The target, a DUF551 domain-containing protein: MENRWIPVSEKMPEERDSMFAKFKGTSKWKEAMFEKISKDVLVTILFKQSLFVQSAHTVDGKWKNDLLKLGGKVVAWMPLPEPYKEK

The starting design, a 63-residue minibinder: SNYAFRPYEQADEVVAELKRRLGGSAYTRDEYAEAMMDVIEDAEEEGVSLTKEQFVERTMAKL

The site lay mostly on target loops, where nonpolar Met19, Phe20, Met33 and Phe34 joined helical Phe23, bordered by Arg16 and several lysines. The binder's first helix set Tyr8 and Ala11 against the nonpolar patch, and its second added Ala33, Met36, Met37 and Ile40. Acidic binder residues paired with target Arg16, Lys22 and Lys28. All structures and binding outcomes here came from computation, not experiment. Each round altered the working design, the best one up to that point.

## Round 1: positions 9, 29 and 32

The combination p.Glu9Ala/p.Arg29Glu/p.Tyr32Lys was predicted to diminish binding sharply, and gave no reliable model of the complex. Binder Glu9 had rested on target Phe34 and Ile37, while binder Arg29 had hydrogen-bonded to the target backbone at Asp17 and Ser18. A glutamate side chain cannot donate such bonds, which may have contributed.

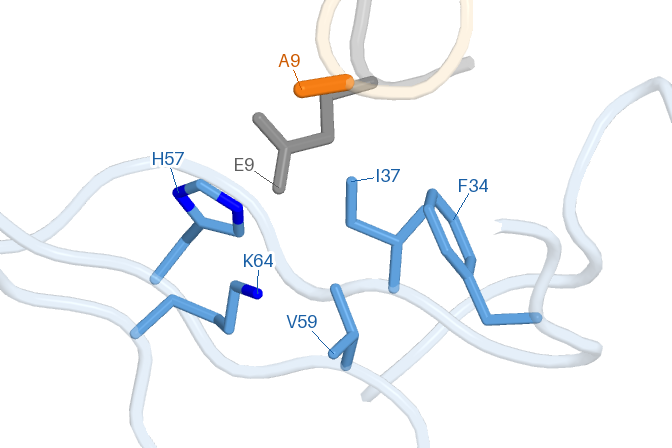
The p.Glu9Ala replacement overlaid on the earlier pose, old side chain gray and new orange, with target Phe34, Ile37, His57 and Lys64 in blue. In every panel, a dashed line is a polar contact in that particular model; only those that persist from model to model count as bonds in the text.

## Round 2: position 9

Alone, p.Glu9Gln was predicted to diminish binding. The amide kept target Phe34 but lost target Ile37, and binder Asp38 no longer paired with target Lys28. Removing a negative charge beside this basic surface was a plausible cause.

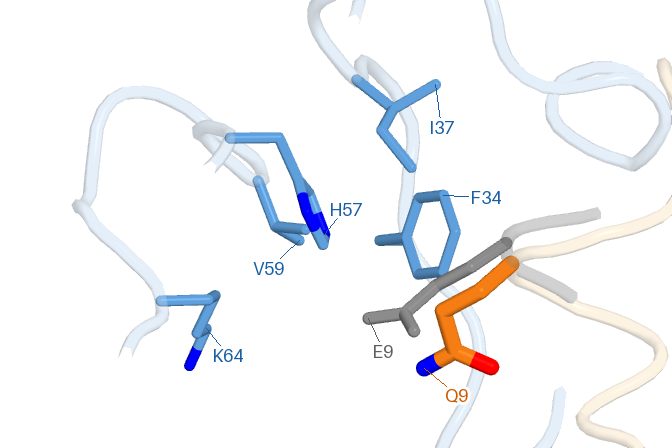
The p.Glu9Gln replacement beside target Phe34, Ile37 and Lys64.

## Round 3: positions 12, 29 and 37

Predicted binding diminished greatly with p.Asp12Tyr/p.Arg29Val/p.Met37Phe. Binder Tyr12 traded the salt bridge with target Arg16 for new packing and a hydrogen bond to the target's Met19 backbone. Binder Val29 lost the arginine's hydrogen bonds, and binder Phe37 left target Phe20 and Phe23 for Lys28, Lys30 and Met33. The new contacts apparently could not repay the losses.

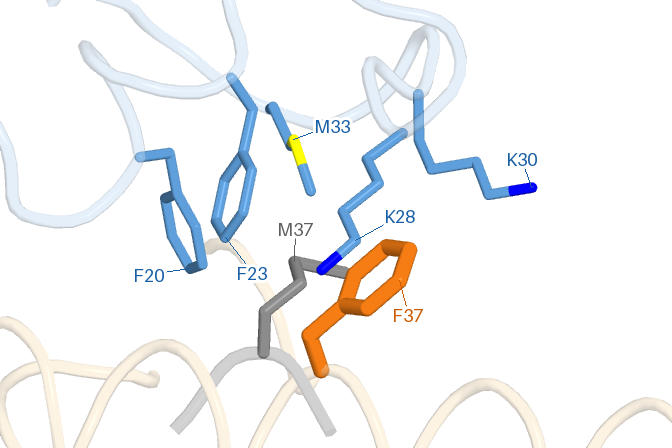
The p.Met37Phe replacement among target Phe20, Phe23, Lys28, Lys30 and Met33.

## Round 4: positions 32, 37 and 44

Together, p.Tyr32Trp/p.Met37Leu/p.Glu44Asp were predicted to boost binding, and all three entered the working design. Binder Leu37 gave up target Phe20 but lay against Phe23, Lys28, Lys30 and Met33. Binder Ala33 gained target Phe23, and binder Glu41 formed a salt bridge with target Lys30. The tryptophan, like the tyrosine, only grazed target Met19, and the aspartate made no lasting contact. The second helix may have settled more favorably, but no single replacement could be credited.

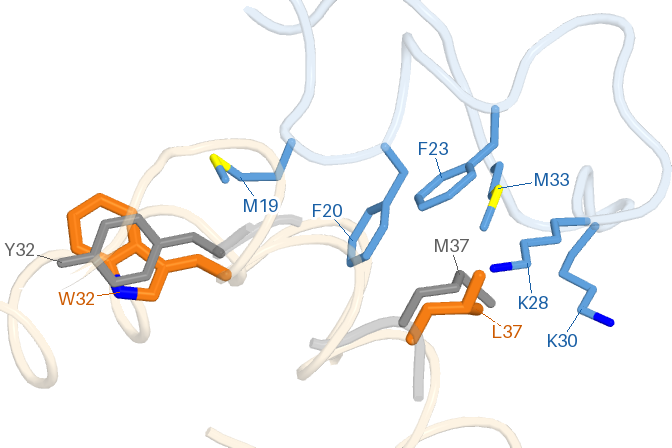
The p.Tyr32Trp/p.Met37Leu replacements with target Met19, Phe23, Lys30 and Met33.

## Round 5: position 8

The replacement p.Tyr8Ser was predicted to diminish binding severely, leaving the binder's placement uncertain. The tyrosine had spanned target Phe20, Ala32, Met33 and Phe34, a surface that serine was presumably too small to cover.

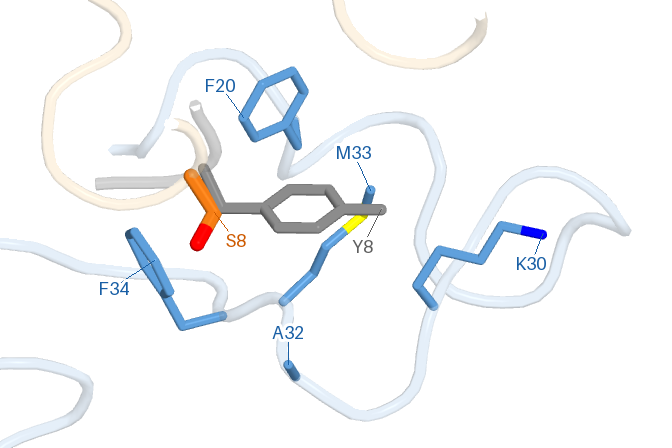
The p.Tyr8Ser replacement facing target Phe20, Ala32, Met33 and Phe34.

## Round 6: positions 8, 12 and 37

With p.Tyr8Lys/p.Asp12Arg/p.Leu37Ile, predicted binding diminished steeply, and no dependable complex emerged. Lysine put a charge where the ring had packed, and arginine replaced the acidic partner of target Arg16, inviting repulsion. The isoleucine's effect could not be separated.

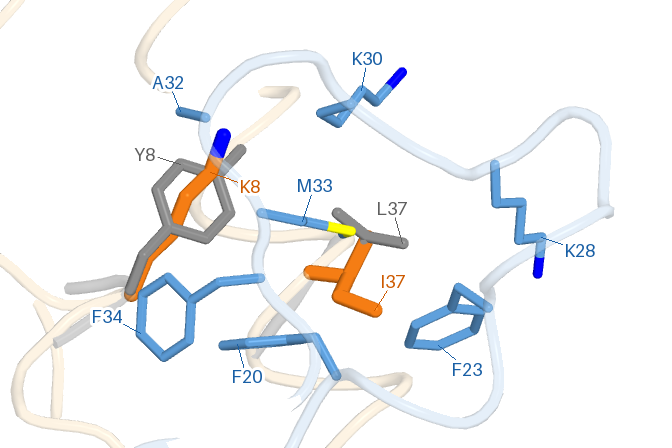
The p.Tyr8Lys/p.Leu37Ile replacements on the earlier pose, with target Phe20, Phe23, Met33 and Phe34.

## Round 7: position 9

The shortening p.Glu9Asp was predicted to boost binding and was carried forward. In the working design, the glutamate had touched target Phe34 and hydrogen-bonded to target His57. Aspartate kept both contacts, packed against target His57 and Lys64, and formed a salt bridge with that lysine. One methylene fewer seemed to position the carboxylate better.

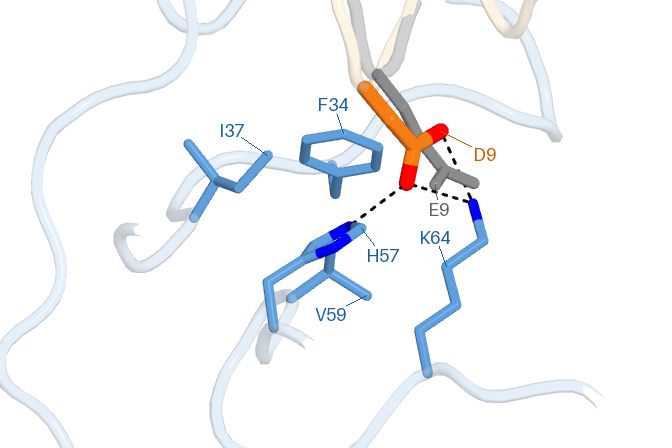
The p.Glu9Asp replacement beside target Phe34, His57 and Lys64.

## Round 8: position 40

Introducing p.Ile40Phe was predicted to diminish binding greatly. The isoleucine had leaned on target Phe20. A rigid ring may have been too bulky there, although no trustworthy pose was available to show it.

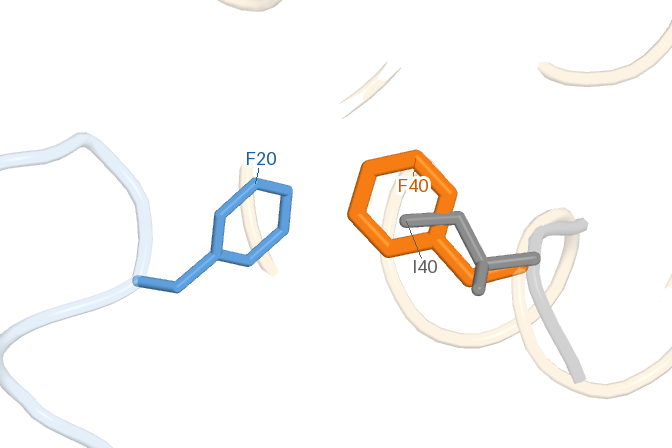
The p.Ile40Phe replacement on the earlier pose, beside target Phe20.

## Round 9: positions 12, 33 and 41

The set p.Asp12Glu/p.Ala33Val/p.Glu41Gln strongly diminished predicted binding. Binder Glu12 preserved the salt bridge to target Arg16, and binder Val33 added contact with target Phe20, but binder Gln41 lost target Lys30. Binder Tyr8 and Asp9 both left target Phe34, and the hydrogen bond to target His57 disappeared. The missing charge, or displacement by a larger side chain, could have been responsible.

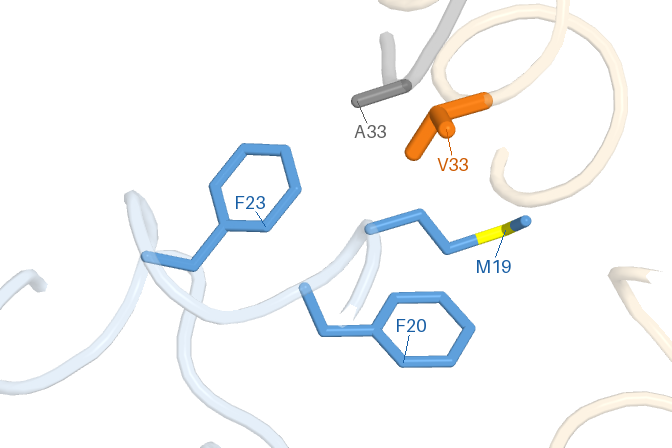
The p.Ala33Val replacement against target Met19, Phe20 and Phe23.

## Round 10: positions 8, 11 and 36

Binding was predicted to diminish sharply with p.Tyr8Phe/p.Ala11Phe/p.Met36His, and the binder could not be placed reliably. Its Ala11 and Met36 had both met target Met19 and Phe20. Added bulk at the first or polarity at the second may have disturbed that fit, so the value of the tyrosine hydroxyl remained unknown.

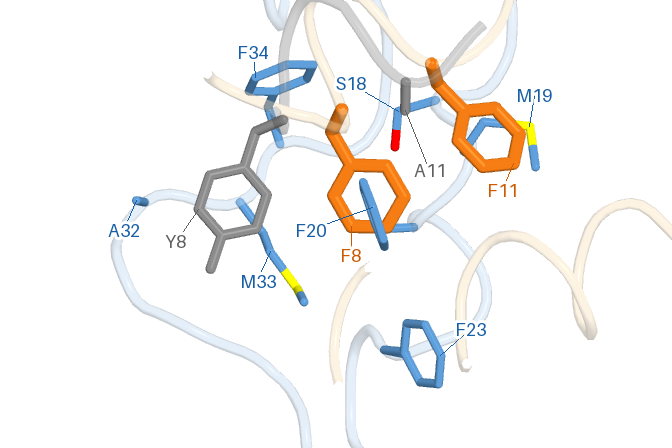
The p.Tyr8Phe/p.Ala11Phe replacements on the earlier pose, with target Met19, Phe20 and Phe34.

## Round 11: positions 1, 9 and 33

The combination p.Ser1His/p.Asp9Met/p.Ala33Tyr was predicted to diminish binding severely, with no credible bound arrangement. Methionine could not maintain the salt bridge to target Lys64, and tyrosine probably crowded target Met19 and Phe23. The serine had only brushed target Asp66.

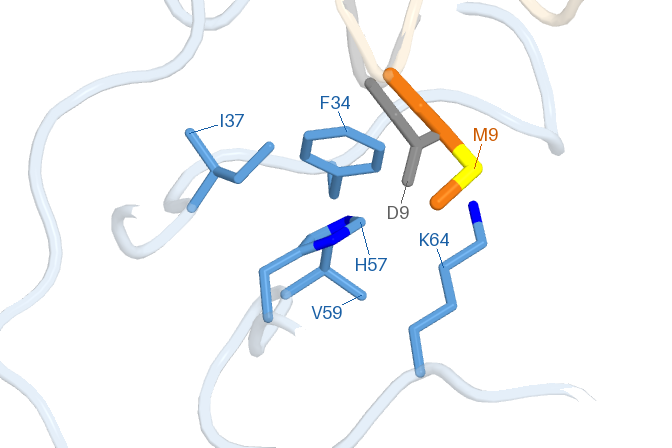
The p.Asp9Met replacement on the earlier pose, near target Phe34, His57 and Lys64.

## Round 12: position 36

By itself, p.Met36Tyr greatly diminished predicted binding. Methionine had nestled against target Met19 and Phe20, whereas tyrosine scarcely reached the former. The binder's first helix also lost its packing on target Phe34 and its hydrogen bond to target His57, suggesting that a poorly accommodated ring disturbed the wider interface.

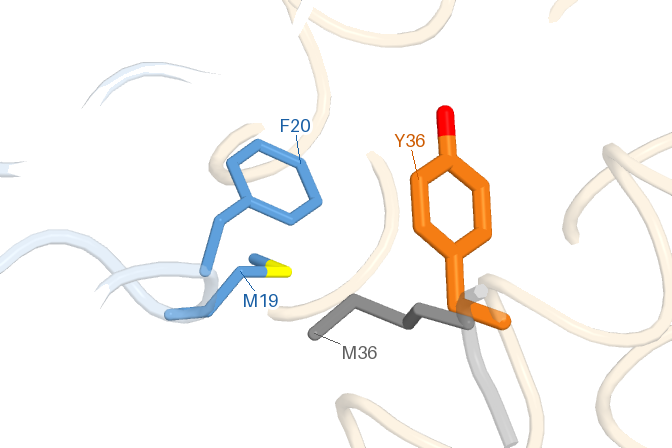
The p.Met36Tyr replacement beside target Met19 and Phe20.

## Round 13: positions 37, 40 and 41

Under p.Leu37Glu/p.Ile40Val/p.Glu41Asp, binding was predicted to diminish steeply, and the pose became uncertain. A carboxylate replaced a well-packed leucine, while the other two side chains shortened, perhaps falling short of target Phe20 and Lys30.

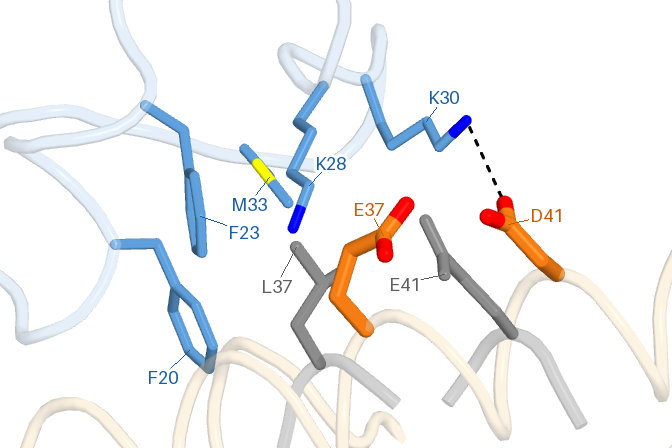
The p.Leu37Glu/p.Glu41Asp replacements on the earlier pose, with target Phe23, Lys28, Lys30 and Met33.

## Round 14: position 37

The reversion p.Leu37Met left predicted binding essentially unchanged, and leucine stayed. Methionine returned to target Phe20 and Phe23, and binder Asp38 regained target Lys28. In exchange, binder Glu41 lost target Lys30 and binder Ala33 lost target Phe23. The two arrangements seemed comparable, which argued against attributing the round 4 gain to leucine alone.

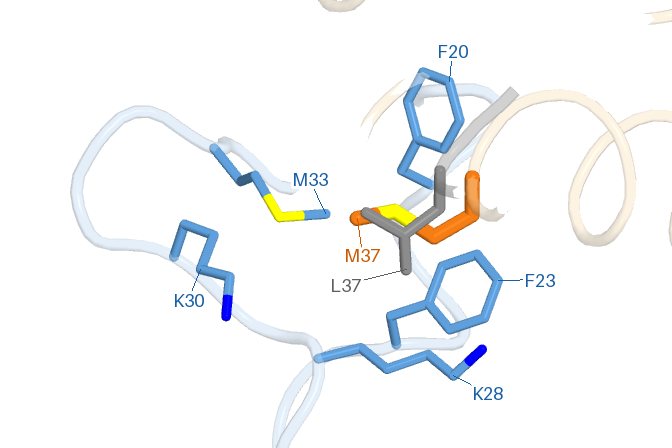
The p.Leu37Met replacement among target Phe20, Phe23, Lys28 and Lys30.

## Round 15: positions 9, 29 and 44

Together, p.Asp9Glu/p.Arg29Tyr/p.Asp44Glu were predicted to diminish binding greatly. Binder Glu9 lost target Lys64, reversing round 7. Binder Tyr29 kept target Met19 but not the backbone hydrogen bonds, and binder Glu44 merely skimmed target Lys30. Packing also thinned at binder positions 33, 37 and 40, so several losses probably added up.

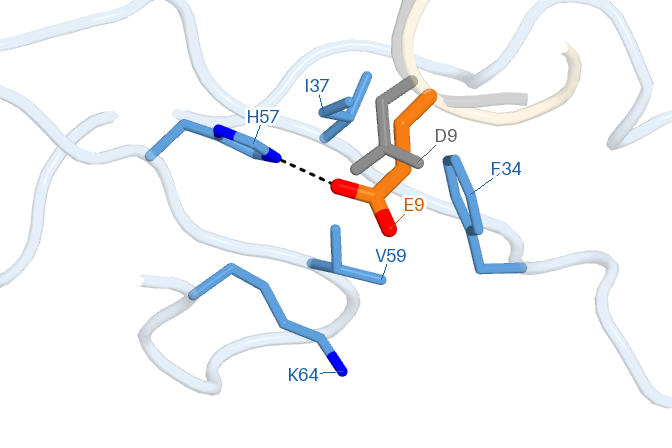
The p.Asp9Glu replacement beside target Phe34, Ile37, His57 and Lys64.

## Round 16: position 30

With p.Asp30Ser, predicted binding held about level, and the working design kept aspartate. Serine still touched target Lys22, exchanging a salt bridge for a hydrogen bond that apparently served about as well.

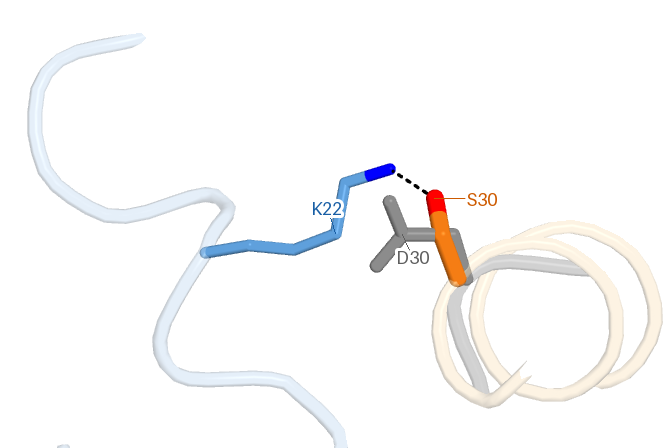
The p.Asp30Ser replacement beside target Lys22.

## The resulting design

The best design came from round 7. It carried p.Glu9Asp/p.Tyr32Trp/p.Met37Leu/p.Glu44Asp, which together were predicted to boost binding over the start.

Its sequence: SNYAFRPYDQADEVVAELKRRLGGSAYTRDEWAEAMLDVIEDADEEGVSLTKEQFVERTMAKL

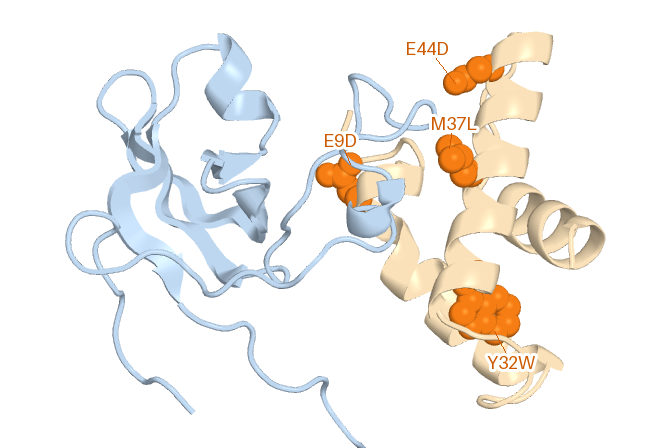
The whole final complex, target pale blue and binder pale orange, with side chains differing from the start as orange spheres.

The predictions favored a close nonpolar fit around target Met19, Phe20, Phe23, Met33 and Phe34. On the binder, that meant aromatic Tyr8, flexible Met36, aliphatic Ile40, and either leucine or methionine at 37. Small side chains at 11 and 33 also appeared preferable, though only combined replacements tested them.

Around that core, the clearest preference was for a short acid at binder position 9, meeting target His57 and Lys64. Combined replacements also supported keeping binder Asp12 and Glu41 opposite target Arg16 and Lys30, and binder Arg29 as a donor to the target backbone. Position 30 accepted aspartate or serine. The predictions argued against serine at 8, bulky rings at 36 or 40, and removing the charge at 9, and more tentatively against placing charges in the nonpolar core.